The binder covers a patch of loops and strands, edged by helices, on a thioredoxin-like fold domain-containing protein from Nitrospirota. All structures and outcomes here are computed, and none has been checked by experiment.

Target sequence: MPNITLLHSPTCGACPSAKRVWKELRVKYSFSYREVDITTPDGQELANRHSVRAVPATIIDGRLTFVGVPSRQSAEKALQLKMRPQGA

Starting 89-residue minibinder: SSLRDKFEEMQRRFGFHIPPHFARHAEEAGSNIFEFEQNGRTVKMSKRQLRDFFEEFSRNQGRFIEDEDDKRLVRDFARDLERWLREDQ

Predicted starting complex, target first:
Amino acid sequence: MPNITLLHSPTCGACPSAKRVWKELRVKYSFSYREVDITTPDGQELANRHSVRAVPATIIDGRLTFVGVPSRQSAEKALQLKMRPQGA
Amino acid sequence: SSLRDKFEEMQRRFGFHIPPHFARHAEEAGSNIFEFEQNGRTVKMSKRQLRDFFEEFSRNQGRFIEDEDDKRLVRDFARDLERWLREDQ
Repeated sequence: MPNITLLHSPTCGACPSAKRVWKELRVKYSFSYREVDITTPDGQELANRHSVRAVPATIIDGRLTFVGVPSRQSAEKALQLKMRPQGA
Repeated sequence: SSLRDKFEEMQRRFGFHIPPHFARHAEEAGSNIFEFEQNGRTVKMSKRQLRDFFEEFSRNQGRFIEDEDDKRLVRDFARDLERWLREDQ
């Protein structure tokens, strides 16, 4: 099961759009999802660990995968590369 | 259009924001400062910070960019950035 971490900040105008993409995809796909504020100590450590230089940023299974708001299509493609259809 | 214009267009198309703490210490680079507008404010990045940002951006997203206009914008930015990195400005 993929593990999705979205890095965001309070002043990030585009971050709500990224949150919406992932939350809507949870209707169709099963994955672990959390949101981490980069202004917190944990968020800063995570951002440093993955060399995150912009928000929103999406980390999938410990790998920085998206910088910015992924399109629905791009996010879905990334999930599909990590998953097999249920019942396979 | 300029390197700044392309960067700002990338921000609009890809929806990213540079947190202030990433750009801190940019003024230590002296004359090699990249400036752009973000949320109505001027943000500064060193030449090195901009290079590092773009290396991460392109490494991590390249396989997921399918829009041809987006690909062209990223490619043109990369070309202009590479030129600037080689120039002593």

The binder's loop after helix 1 runs along target Val55, helix 2 faces target Ile38 and Arg53, and helix 3 lies across the target strand from Leu64 to Val67. Mutations always refer to the binder, and each trial starts from the best design so far.

## Trial 1

What does H21F/E56L do in helices 2 and 3?

Result: It scores level with the start, which is kept. Phe21 gives up histidine's packing on target Ile38, while Leu56 keeps target Ser51 and adds Arg53. Loss and gain may cancel.

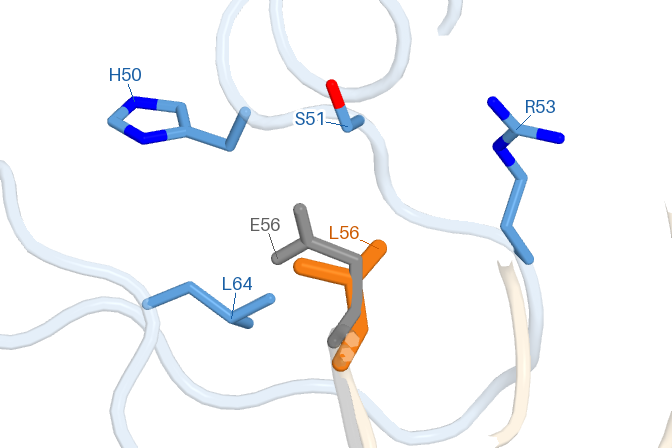
E56L near target Ser51 and Arg53, with the old side chain gray, the new one orange and target residues blue. The close-ups each come from a single predicted structure, whose polar contacts are dashed; the description keeps to bonds found in a majority of the models.

## Trial 2

How does F14L/G15R/E56R fare?

Result: It is expected to hurt. Leu14, in helix 1, keeps the backbone bond to target Val69, and the new arginines hydrogen-bond to target Ser17 and Ser51. The contacts do not explain the drop, though positive charge near target Arg53 may be unwelcome.

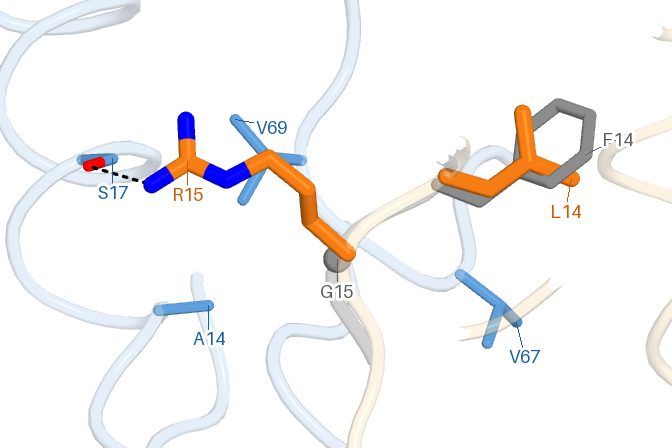
G15R and F14L beside target Ala14, Ser17 and Val69.

## Trial 3

What happens when F57A/F64M replaces two rings in helix 3?

Result: Binding is predicted to weaken. Ala57 still touches target Val67, but Met64 loses packing on target Thr65, Ser74 and Leu81. The rings probably cover this surface more fully.

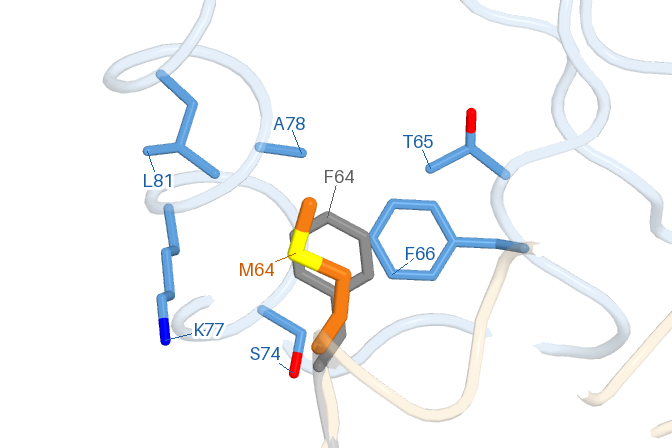
F64M among target Thr65, Phe66, Ser74 and Leu81.

## Trial 4

What about P19G/F57Y, in the loop and helix 3?

Result: The variant scores below the start. Gly19 gains a backbone bond to target Arg53 but loses proline's packing on target Ile38, Ala54 and Val55, and may loosen the loop. Tyr57 contacts target Val67 as before.

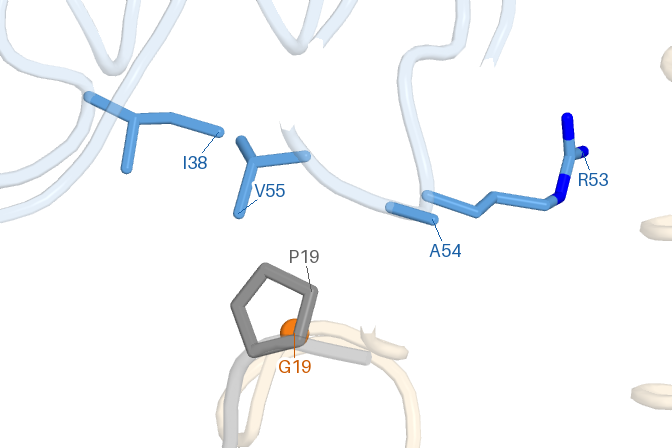
P19G with target Ile38, Arg53, Ala54 and Val55.

## Trial 5

How does helix 3 take F53W/R63M?

Result: Affinity is expected to fall sharply. Trp53 keeps target Arg53 but leaves Ala54, perhaps because it is too bulky. Met63 removes a like-charge pairing with target Arg63, yet loses a backbone hydrogen bond to target Lys77.

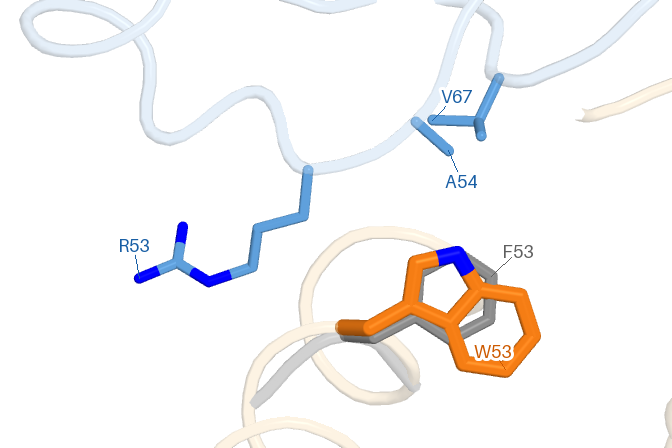
F53W beside target Arg53, Ala54 and Val67.

## Trial 6

What follows from F14N/H21F/F64I, spread over three helices?

Result: It scores far below the start. No reliable bound arrangement emerges, so new contacts cannot be read. Binder Phe64 had packed broadly around target Phe66, which branched isoleucine may be unable to match.

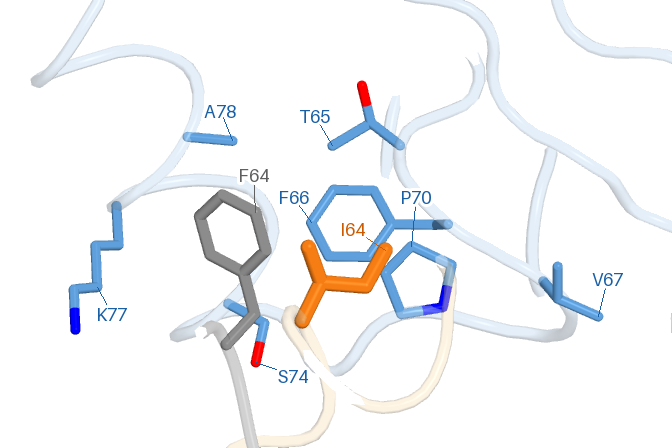
F64I laid onto the earlier design's pose, near target Thr65, Phe66 and Ser74.

## Trial 7

And if the pairing is F53R/F64I?

Result: This is expected to hurt badly, again leaving the binder's placement uncertain. F64I is common to both trials, but the other mutation could also matter, since it puts a positive charge where a ring lay against target Arg53.

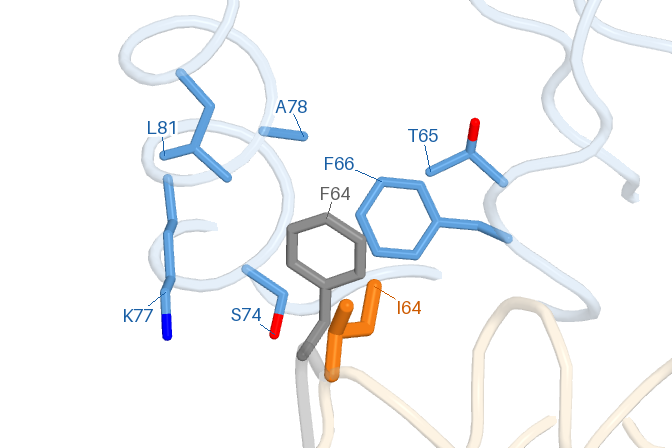
F64I laid onto the earlier design's pose, among target Phe66, Lys77 and Leu81.

## Trial 8

Where does F16W/F22I/R63Y land?

Result: It is predicted to weaken binding. In the loop, Trp16 only grazes target Ala54 and Val67, where phenylalanine packed, suggesting a poorer fit. Ile22 stays on target Arg53, and Tyr63 settles against target Lys77 and Leu81.

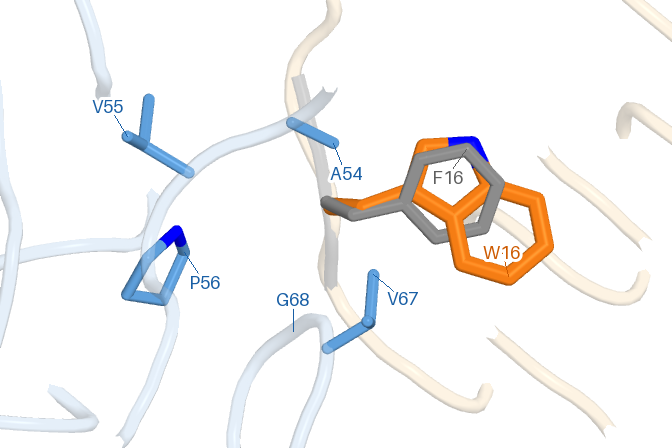
F16W near target Ala54, Val55 and Val67.

## Trial 9

What does H17E/P19D/F22Y do in the loop and helix 2?

Result: It is expected to enhance affinity and becomes the best design so far. Glu17 keeps the backbone bond to target Val55, packs on target Cys12 and hydrogen-bonds to the backbone of target Gly13. Asp19 retains target Ile38 and bonds to target Gln44 and the Arg53 backbone. Tyr22 adds a hydrogen bond to that arginine, which also forms a salt bridge with binder Glu56. This polar network plausibly explains the gain, though no mutation is isolated.

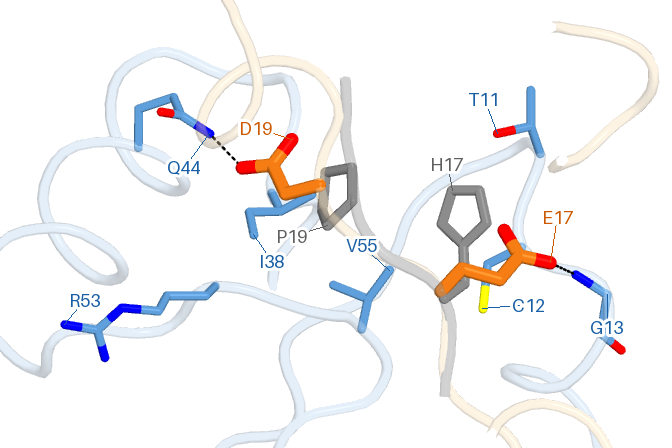
H17E and P19D with target Cys12, Gly13, Gln44 and Arg53.

## Trial 10

How does this design respond to Y22Q/Q61W?

Result: The pair is expected to hurt. Gln22 bonds to target Gln44 and Asn48 instead of Arg53, and binder Glu56 loses its salt bridge. Trp61, in helix 3, adds packing on target Phe66, apparently without compensating.

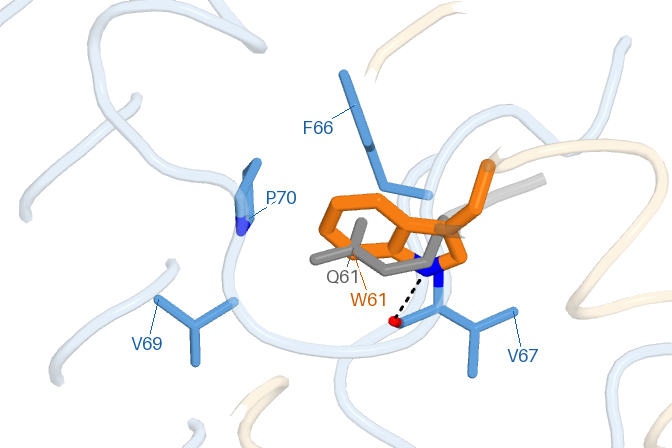
Q61W beside target Phe66, Val67 and Val69.

## Trial 11

What comes of E56Q/N60Y/Q61Y, all in helix 3?

Result: It scores below the best design so far. Gln56 trades the salt bridge for a bond to the backbone of target Ser51. Tyr60 reaches only what asparagine did, and Tyr61 shifts from target Val67 to Phe66, so the added bulk seems to buy little.

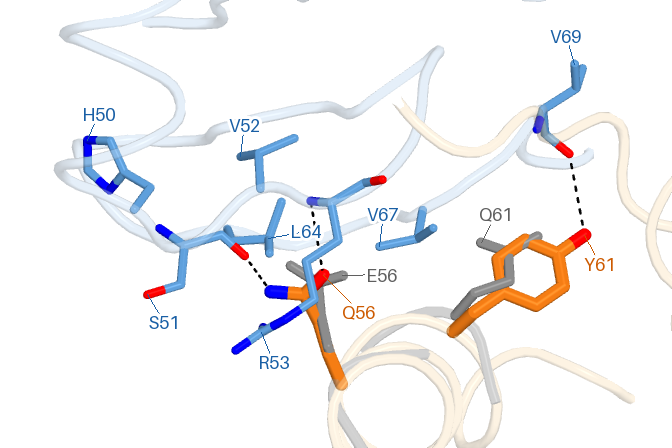
E56Q and Q61Y near target Ser51, Arg53 and Val67.

## Trial 12

What is the effect of D19S/E56P?

Result: Predicted binding hardly changes, and neither is kept. Ser19 holds the backbone bond to target Arg53 but loses target Ile38 and Gln44, while Pro56 only brushes Arg53. Neither acid appears indispensable.

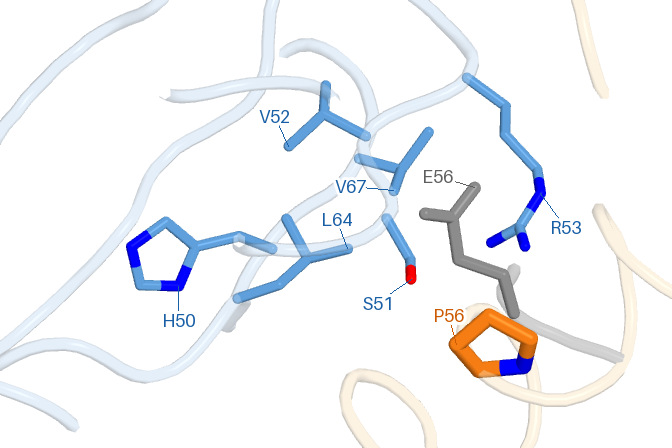
E56P near target Ser51, Arg53 and Leu64.

## Trial 13

What does Y22F/Q61S/L73F change?

Result: It scores about the same and is set aside. Phe22 packs on target Arg53 without a hydrogen bond, suggesting the hydroxyl is optional. Ser61 bonds to the backbone of target Val67, and position 73, in helix 4, stays off the interface.

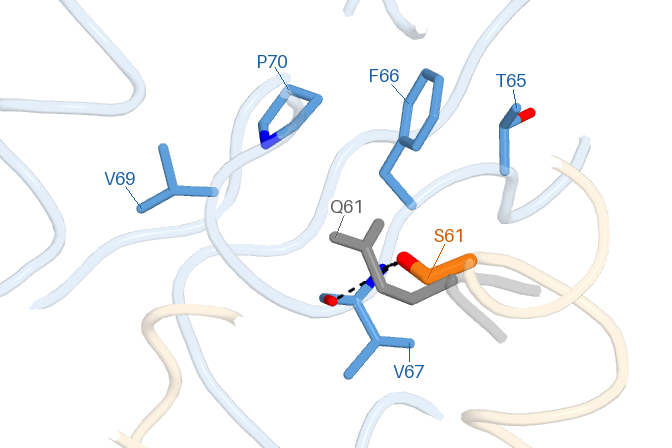
Q61S beside target Phe66, Val67 and Val69.

## Trial 14

How do the loop mutations I18Y/E66N fare?

Result: They are predicted to weaken binding greatly. Both original residues had only glancing contacts. Tyr18 now packs on target Arg53, but binder Asp19 leaves target Ile38 and binder His21 leaves target Gln44, so the ring may displace its neighbours. Asn66 remains peripheral.

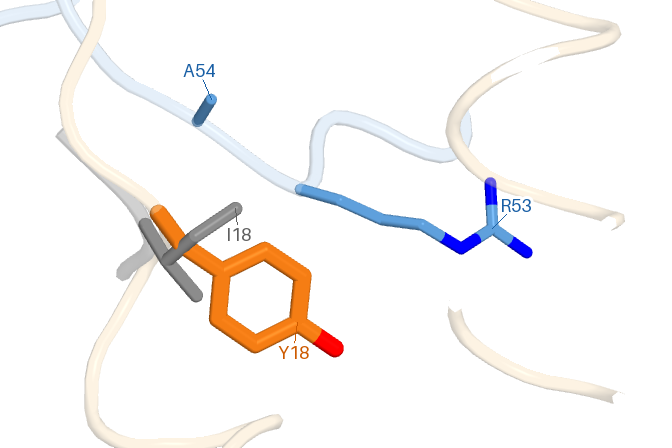
I18Y next to target Arg53 and Ala54.

## Trial 15

What does helix 3 make of E56I/N60V?

Result: The pair is predicted to strengthen binding and is carried forward. Ile56 gives up the salt bridge and packs on target Ser51 and Arg53. Val60 extends asparagine's reach from target Leu64 and Thr65 to Phe66 and Val67. A compact nonpolar side chain probably suits this largely hydrophobic strand.

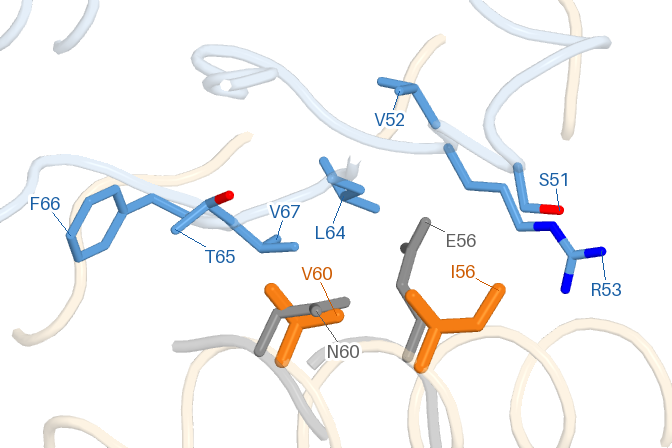
E56I and N60V along target Ser51, Arg53 and Leu64 to Val67.

## Trial 16

What happens with E17H/D19F/V60N?

Result: It is expected to reduce affinity. Phe19 packs widely, from target Ile38 to Val55, but loses the bond to target Gln44. His17 lets go of target Cys12 and Gly13, and Asn60 of target Phe66 and Val67. These losses seem to outweigh the new packing.

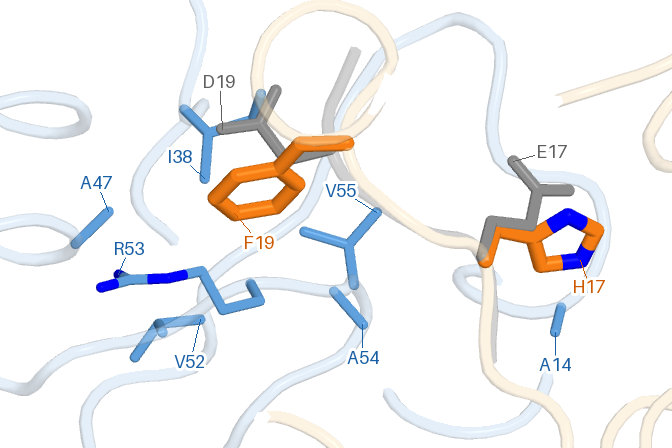
D19F and E17H near target Ile38, Ala47, Arg53 and Val55.

## Trial 17

How does N39A/F53V compare?

Result: It scores level and is not adopted. Loop residue Asn39 had only skimmed target Thr11. Val53 keeps target Arg53 but loses Ala54 and Val67, perhaps offset by a new salt bridge from binder Asp52 to target Arg53.

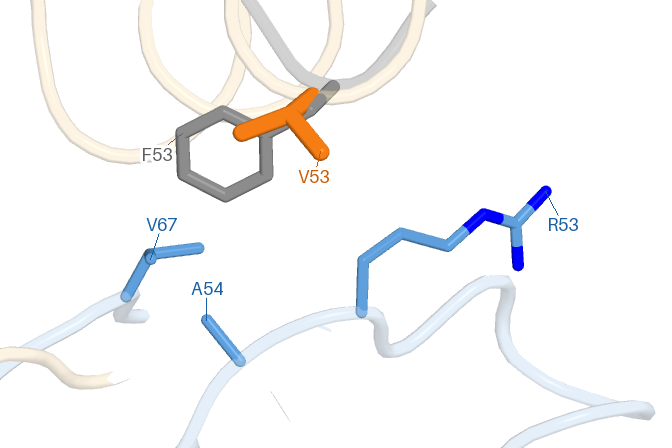
F53V with target Arg53, Ala54 and Val67.

## Trial 18

What does F14E/I18E/D52I do?

Result: It scores far below the best design so far, with no dependable placement on the target. The original side chains made little target contact, so the new charges at 14 and 18 may instead disturb the binder's own packing.

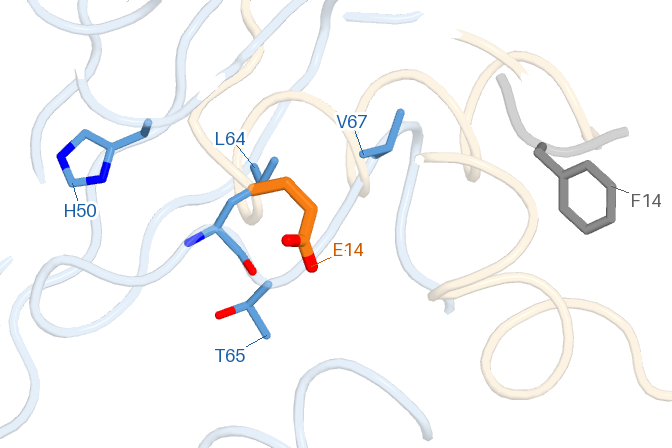
F14E laid onto the earlier design's pose, with target His50, Leu64, Thr65 and Val67.

## Trial 19

What is the outcome of F53A/E66G?

Result: Predicted affinity is essentially unchanged, and neither is kept. Ala53 touches only target Arg53, and Gly66 loses faint contacts with target Gln73 and Lys77. As in trial 17, the ring at 53 looks dispensable.

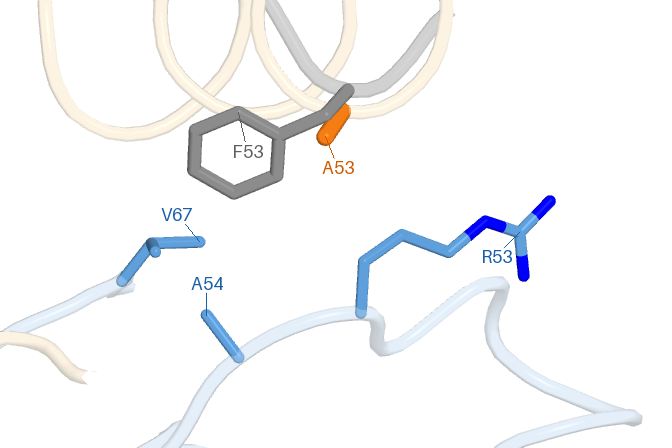
F53A beside target Arg53, Ala54 and Val67.

## What this target wants

The best design overall carries H17E/P19D/F22Y/E56I/N60V. It scores far above the start, with a confidently predicted interface.

Final sequence: SSLRDKFEEMQRRFGFEIDPHYARHAEEAGSNIFEFEQNGRTVKMSKRQLRDFFEIFSRVQGRFIEDEDDKRLVRDFARDLERWLREDQ

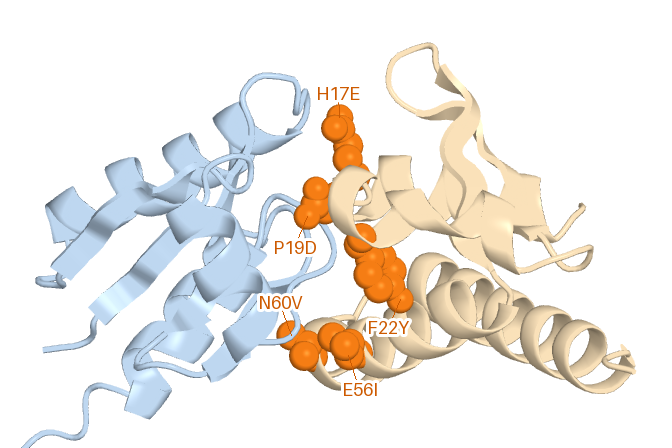
The final complex, target pale blue and binder pale orange, with side chains that differ from the start as orange spheres.

Mutations always came in groups, so preferences at single positions are inferences. The predictions favor a binder loop that pairs its backbone with target Val69, Val55 and Arg53, with glutamate at 17 reaching target Cys12 and Gly13, and a small polar residue at 19. They favor tyrosine or phenylalanine at 22 against target Arg53.

On helix 3, they favor nonpolar cover for target Leu64 to Val67, using valine at 60 and phenylalanine at 57 and 64. Glutamine or serine at 61 can bond to the strand's backbone. Isoleucine suits 56, though that position is fairly tolerant, and 53 accepts small nonpolar residues.

The predictions argue against tryptophan at 16, large rings at 60 or 61, tryptophan or arginine at 53, and replacing binder Phe14, Ile18 or Phe64.